# Nanobody design against glutamate racemase from an unclassified Veillonella

Target sequence: MTPIQKELPIGVFDSGIGGLSVLSVLAQEFPEEDFIYVGDSANNPVGNRPIEEIEGIATKIAEFLVAQPVKLIVIACNTFSVVALDKLSKQFDVPIVGMAQGIHDALRIKVKQKRKGPLGIMATVATINSHKHMDAVHTLKPHVKVVEQGCKDLAACIEEGHLDDAVLRHCAKEYVQPLVEANVEVAILGCTHYPLVEPILRELAKEQICFVDPAWETSDAVGAILYGEDLEQTSGRKGSIQVCVTSHADRVTSIVQDIFKDTSLEAKLITL

Starting nanobody, numbered sequentially along the chain: EVQLVESGGGLVQAGGSLRLSCVASGIILSVYLMAWYRQPPGNERDWVATIKFKKTDYADSVKGRFTVSRDNAKNTLYLQMNSLEPEDTATYYCWDFDRDIWGQGTLVTVSS

In silico complex, binder last:
Amino acid sequence: MTPIQKELPIGVFDSGIGGLSVLSVLAQEFPEEDFIYVGDSANNPVGNRPIEEIEGIATKIAEFLVAQPVKLIVIACNTFSVVALDKLSKQFDVPIVGMAQGIHDALRIKVKQKRKGPLGIMATVATINSHKHMDAVHTLKPHVKVVEQGCKDLAACIEEGHLDDAVLRHCAKEYVQPLVEANVEVAILGCTHYPLVEPILRELAKEQICFVDPAWETSDAVGAILYGEDLEQTSGRKGSIQVCVTSHADRVTSIVQDIFKDTSLEAKLITL
Amino acid sequence: EVQLVESGGGLVQAGGSLRLSCVASGIILSVYLMAWYRQPPGNERDWVATIKFKKTDYADSVKGRFTVSRDNAKNTLYLQMNSLEPEDTATYYCWDFDRDIWGQGTLVTVSS
């Protein structure tokens, strides 16, 4: 990698606003890095589309990011990560990182904070039914009890902009209460939307549950690439954030400004 | 076969010091995230220290007494342990995040 590549931004993409939770963690962990975020909101939702269509959507976003250019792509979406990571990694020369599951962080927190209750997993119903998080936990620690909670409506509620209101609290209470009753003390947020409302989830759990955002473990994978391939930004100044969306730029601007507490940020409308 | 190998354990009197080392055979250690854990006799494995990119972090019980460091030229992770107390008696393990592998451990016994 040349010195010019160190100065290039990191590309981050999702189909909607959930990936902004990942972007927030990356910007916090790597404050000198520049980011370009793409939310392909015009094609949202993607989860019910044929696999070939999901791959095509992800490919167009990756082509856009490479053309900027970028030094690294983060797929800030579970669906795109599962479906498209292998194809994109073979097709493009830039390093590409998908969403981590948060398993190592969750198990580390249980040990560090001596939280012995069952490990909770909050995710979409489809993700819970795959049992991927539970299987990964049991590969590492076969005796840890796991409580799985499918959150049917939570991602949709958050995508509609309910981030700190009565609608969100009503929706989220249904999914948090069973974890509390099961004595869960650590829970993985297995959907990129859920960290956007983590303070509300913590309130509803009456502080019993430490919620683990897999974006931190994803950021560890990004850091390993940046440091291991000598790609770290060395400017010494605060990095920039550019947010691009394919629809609803005004609504996304409001959400971005709230997430980053920065009224100068705007979502720009683009065509892929 | 890829293994992490800890060394430097042994018997030491309270107030003493030890330096633990962790090397990998046949591979280069992670340049980003490595950690030390310990397992006191009859107890669960507890987190001790992490070195993550340019940052270090420590369990409250060892802060100010223990120092984690990494020497990339020697492919080695270190744990410097000063002002040792009997409560520090444990088997100490290193952990490589990138490979999700552990060493076999090195026993530290602190006598009063």

All structures here, and all gains, losses and ties, were computed rather than measured.

## Step 1: K52→R/W95→L/D98→V

In the starting nanobody, the first reference, K52 (CDR2) formed salt bridges with target E29 and D220. In CDR3, W95 lay against target H104 and D98 grazed target A224.

The variant was less likely to bind, by the model, and was discarded. It had no reliable placement on the target, and the loss could not be assigned to any one mutation.

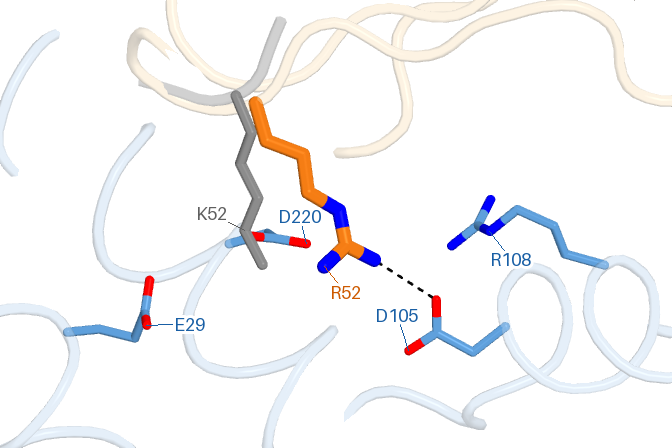
K52→R near target E29, D105, R108 and D220, with the old side chain gray, the new one orange and target residues blue. These views use one predicted model apiece and draw its polar contacts as dashes; only those that persist from model to model count as bonds in the text.

## Step 2: Y32→R/L33→P/F53→D

In CDR1, Y32 covered target D220, G223 and A224, and L33 touched target D220. F53, in CDR2, rested against target Y227.

Predicted affinity was lower, so the reference stayed. No dependable complex emerged. Exchanging aromatic rings for charges may have spoiled the packing, or proline may have distorted the loop.

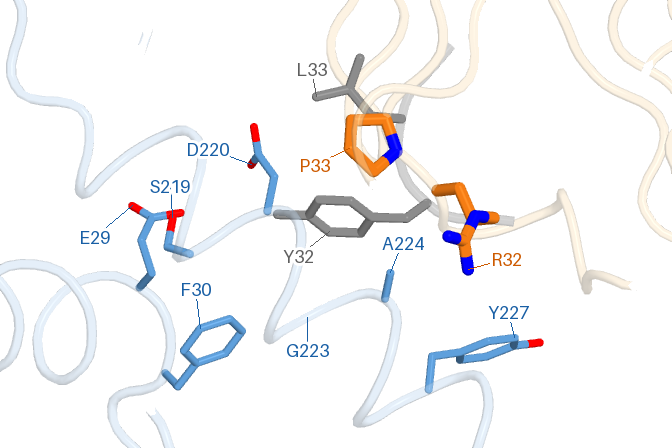
Y32→R and L33→P, with target D220, G223, A224 and Y227.

## Step 3: Y32→L/K52→Y/K54→N

These mutations replaced the binder's ring over target D220, G223 and A224, its lysine paired with target E29 and D220, and a CDR2 lysine with no regular partner.

The model rated binding less likely and could not place the variant with confidence, so it was dropped. Tyrosine cannot supply the positive charge of K52, a plausible but unisolated cause.

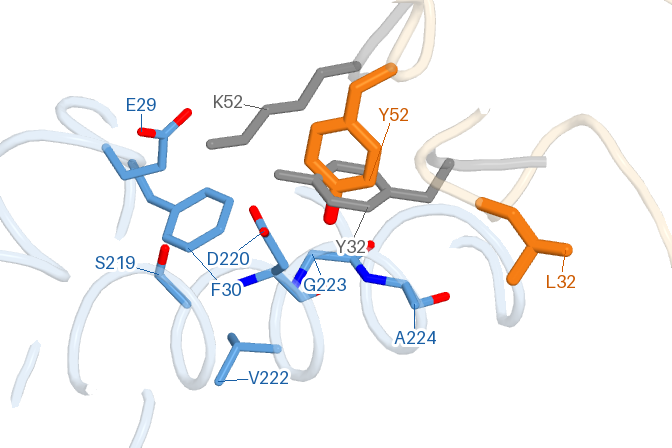
Y32→L and K52→Y, overlaid on the reference pose near target E29, D220, G223 and A224.

## Step 4: Y32→H

Here only binder Y32 changed, the residue lying across target D220, G223 and A224.

Predicted affinity fell, and the tyrosine was kept. The variant's position on the target was uncertain, suggesting that the starting arrangement relied on packing that a smaller, more polar ring could not provide.

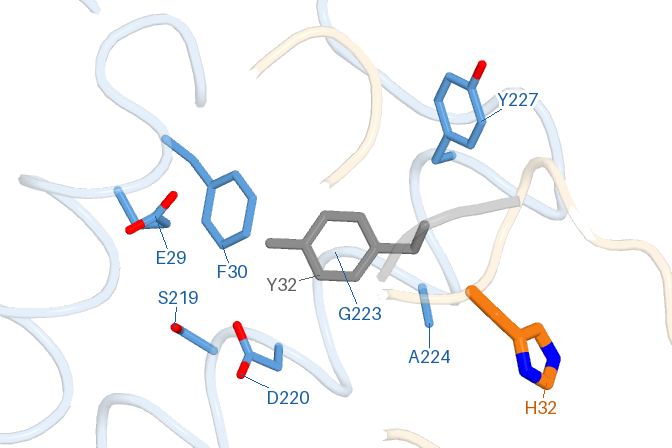
Y32→H, overlaid on the reference pose beside target D220, G223, A224 and Y227.

## Step 5: D98→Q

Binder D98, a short acidic residue in CDR3, only brushed target A224.

With glutamine, predicted affinity was higher, and this design became the reference. Q98 sat against target A224. In the binder's framework, Y37 gained a hydrogen bond to target H104, while W47 left target K112. The longer side chain may have let the nanobody settle more favorably.

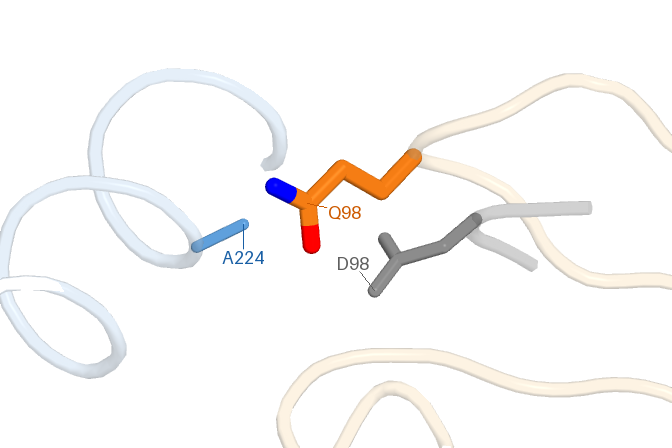
D98→Q beside target A224.

## Step 6: F53→V

The ring of binder F53 leaned on Y227, in a target helix.

Valine gave a much higher predicted affinity and was carried forward. V53 touched both A224 and Y227 of the target. Binder Y32 moved from target D220 and G223 to Y227 and G228, binder L33 reached target A224, and binder V31 lost target Y227. Alanine and glycine leave little side-chain bulk on this helix face, and a compact hydrophobic residue probably allowed both loops to fit it more closely.

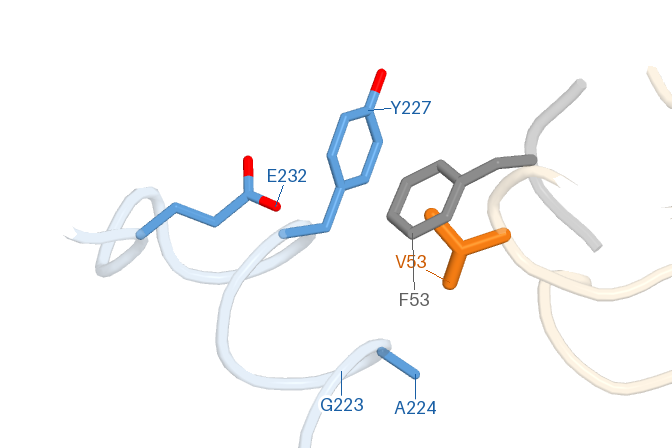
F53→V, with target G223, A224, Y227 and E232.

## Step 7: D100→K

This mutation reversed the charge of binder D100, in CDR3, which by now had no persistent target contact.

The variant was less likely to bind, by the model, and was set aside. K100 found no partner either. Elsewhere, binder W95 and W102 made new contacts with target H104, but binder T50 lost its hydrogen bond to that histidine, W95 left target L140, and L33 traded target A224 for A221. Any cost was presumably indirect.

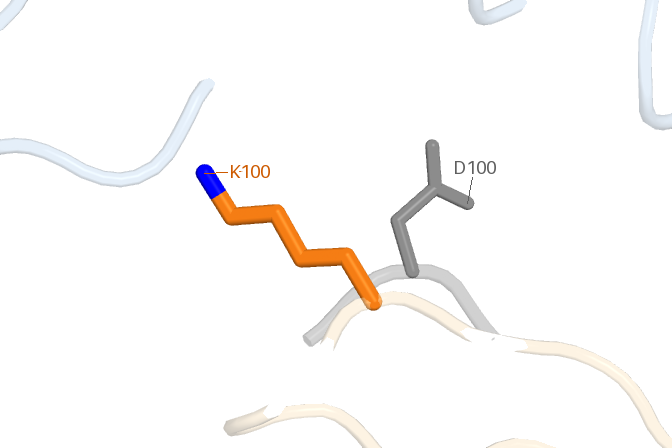
D100→K, with no target residue near enough to draw.

## Step 8: V53→L

Binder V53 was nestled against target A224 and Y227.

Predicted affinity was far lower with leucine, so valine remained. L53 touched only target Y227. Binder Y32 slid back toward target D220 and G223, L33 lost target A224, and Y37 lost its hydrogen bond to target H104, although K52 regained target E29. The extra carbon and different branching apparently undid the close fit.

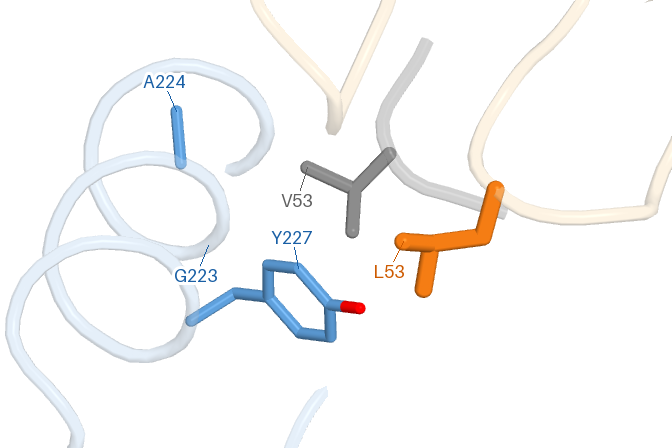
V53→L, with target G223, A224 and Y227.

## Step 9: L33→K

In CDR1, L33 lay against target D220 and A224.

The model made binding much less likely, and the mutation was rejected. K33 formed a salt bridge with target D220 but no longer touched A224, and the nanobody shifted. Binder Y32 lost target G228, while binder Y37 and T50 lost contacts with target H104. The new charge pair seems to have been poor compensation for the disturbed packing.

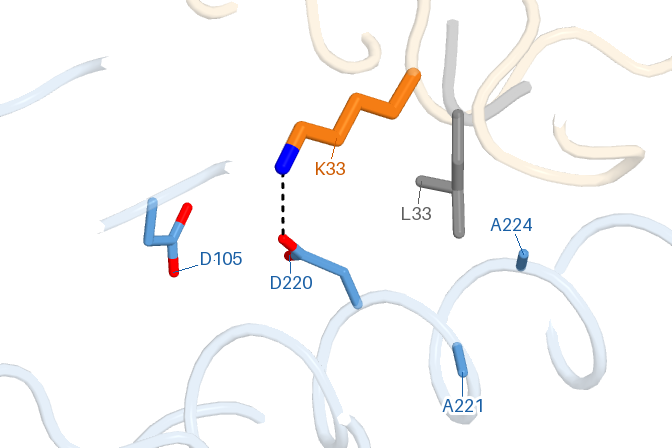
L33→K, with target D105, D220, A221 and A224.

## Step 10: K54→R/F97→L/D100→K

Binder K54 now formed a salt bridge with target E232, F97 rested on target H104, and D100 had no lasting partner.

Together the mutations raised predicted affinity, and all three entered the reference. R54 kept the salt bridge and also lay against target Y227, as arginine's flat charged group can do with aromatic rings. L97 retained target H104, and K100 hydrogen-bonded to target Q101. Binder W102 gained a hydrogen bond to the backbone of target T139, while W95 and Q98 lost packing with target H104 and A221, respectively.

No single mutation could be credited. Since D100→K alone had been unfavorable, it was either helped by its companions or outweighed by them.

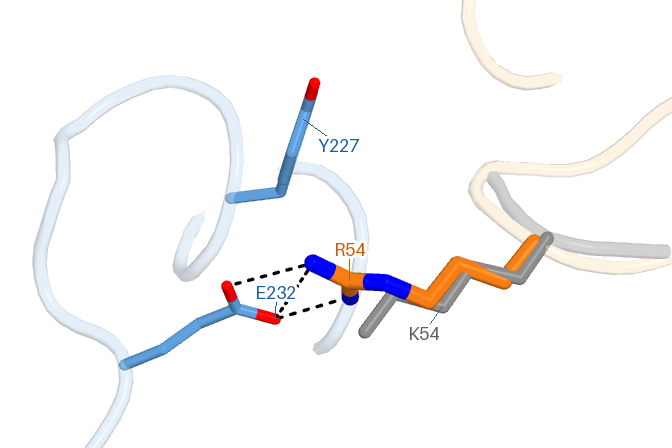
K54→R beside target Y227 and E232.

## Step 11: V53→M

In the updated reference, binder V53 still sat against target A224 and Y227.

Methionine lowered predicted affinity and was not adopted. M53 kept those contacts and added target G223, so lost contacts did not explain the result. As with leucine and phenylalanine, the larger side chain may have fitted less well than compact valine.

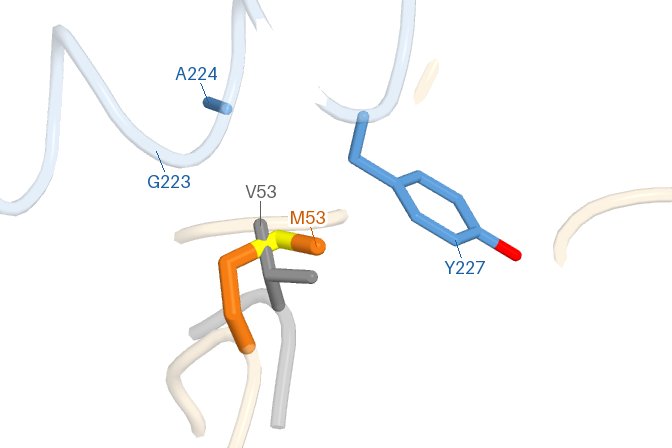
V53→M, with target G223, A224 and Y227.

## Step 12: V31→I

Binder V31, in CDR1, no longer made regular contact with the target.

Predicted affinity was essentially unchanged, and the reference stood. I31 also stayed clear of the target, so its added carbon probably had nothing to act on.

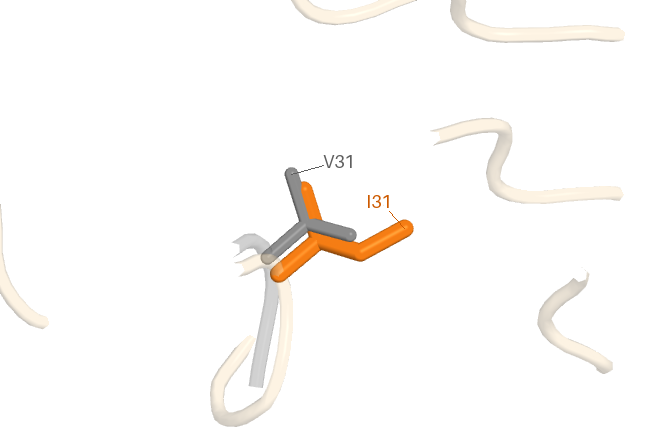
V31→I, with no target residue within drawing distance.

## Step 13: Q98→M

At this stage binder Q98 only skimmed target A221 and A224.

By the model, the variant was about as likely to bind, and glutamine was retained. M98 reached target I225, but this hydrophobic contact was perhaps too peripheral to matter.

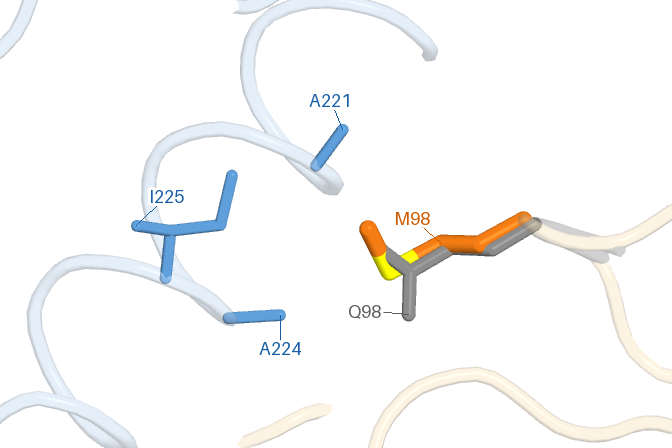
Q98→M, with target A221, A224 and I225.

## Step 14: L97→Y

Binder L97, in CDR3, lay against target H104.

Predicted affinity dropped sharply, so leucine stayed. Y97 still touched target H104, but binder T50 lost its hydrogen bond there, W47 left target V111, and L33 moved from target A224 to A221. Binder E44 gained contacts with target P142 and H143. Phenylalanine had occupied this position earlier, so tyrosine's hydroxyl, along with its bulk, may have forced the rearrangement.

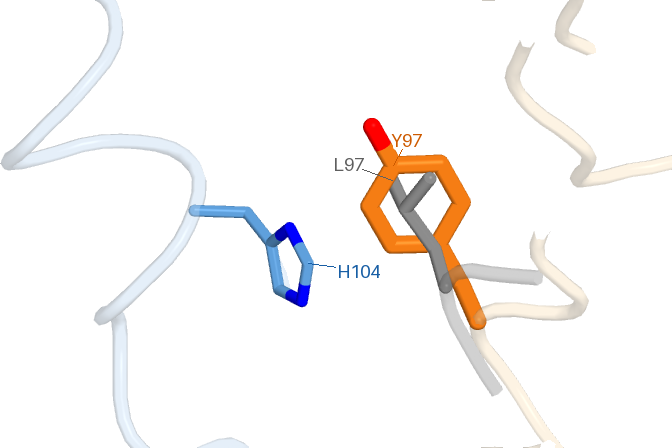
L97→Y beside target H104.

## Step 15: Y32→N

Binder Y32 now spanned target A224, Y227 and G228.

Asparagine left predicted affinity about the same, and the reference kept tyrosine. N32 touched only target Y227. The contrast with Y32→H suggested that the ring mattered less once it had moved and other contacts supported the interface, though the substitutions also differed.

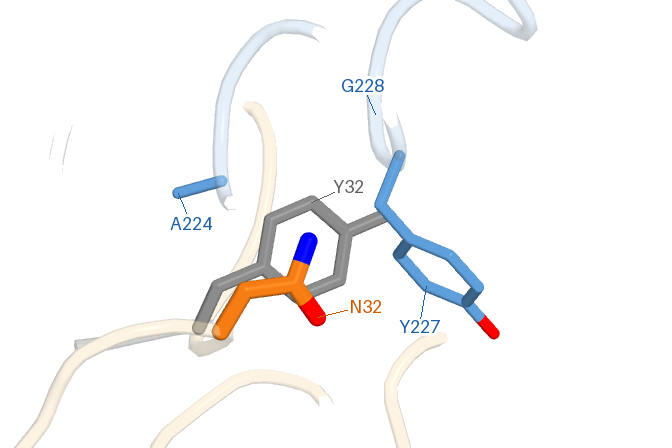
Y32→N, with target A224, Y227 and G228.

## Step 16: T50→R/K52→L/V53→T

In CDR2, T50 hydrogen-bonded to target H104, K52 formed a salt bridge with target D220, and V53 touched target A224 and Y227.

This variant was far less likely to bind, by the model, and was discarded. No trustworthy pose was found. Crowding at binder position 50, lost charge at 52 and added polarity at 53 could each have contributed.

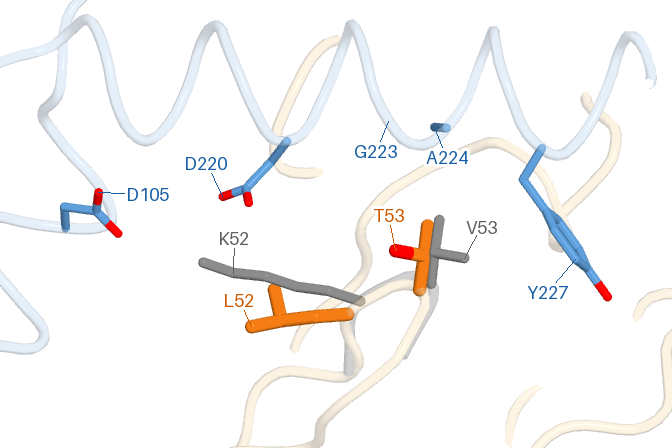
V53→T and K52→L, overlaid on the reference pose near target D220, A224 and Y227.

## Step 17: Q98→E

Binder Q98, in light contact with target A221 and A224, was exchanged for its acidic counterpart.

Predicted affinity hardly moved, and the reference was retained. E98 had no consistent target contact. This tolerance suggested that the earlier gain from D98→Q was not simply due to removing a negative charge.

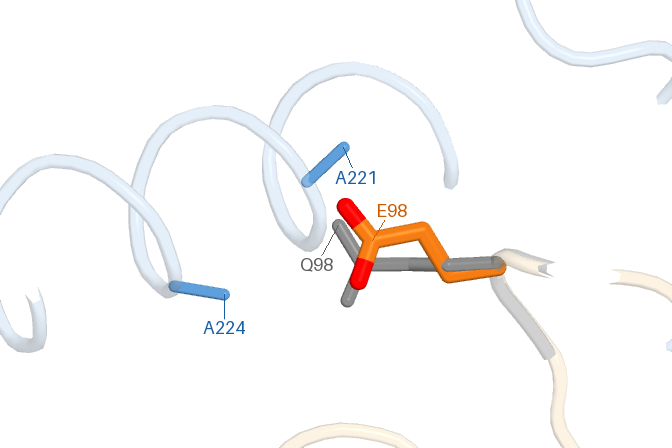
Q98→E, with target A221 and A224.

## The final design

The best design was the reference from step 10, carrying F53→V/K54→R/F97→L/D98→Q/D100→K. Its predicted affinity was far higher than that of the start, and its interface was modelled with confidence.

Final sequence: EVQLVESGGGLVQAGGSLRLSCVASGIILSVYLMAWYRQPPGNERDWVATIKVRKTDYADSVKGRFTVSRDNAKNTLYLQMNSLEPEDTATYYCWDLQRKIWGQGTLVTVSS

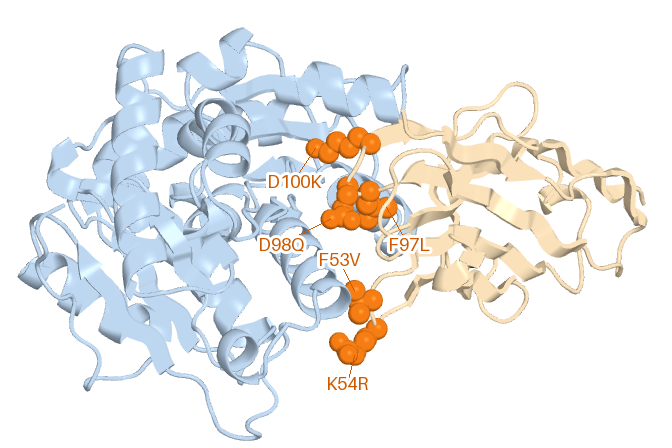
The final complex, with the target pale blue, the binder pale orange and side chains that differ from the start as orange spheres.

## What the predictions favor for this target

Along the target helix from D220 to Y227, the predictions favored close hydrophobic packing, with valine at binder position 53 and leucine at 33. Around target H104, they favored leucine over tyrosine at binder position 97, alongside hydrogen bonds from binder Y37 and T50. Binder W95 and W102 covered target L140, and W47 met target R108, V111 and K112, though these contacts were not tested individually.

Complementary charges completed the modelled interface. Binder K52, R54 and K55 paired with target D220, E232 and E29, respectively, while binder E44, D46, D57 and D60 met the basic patches formed by target K141, R108, K112 and K114. Binder positions 31, 32 and 98 tolerated the substitutions tried in the final design.

The predictions argued against side chains larger than valine at binder position 53, lysine at 33, tyrosine at 97, and D100→K on its own. Overall, they favored compact side chains that preserved the fit at target A224 and H104 over mutations that gained a contact while unsettling that fit.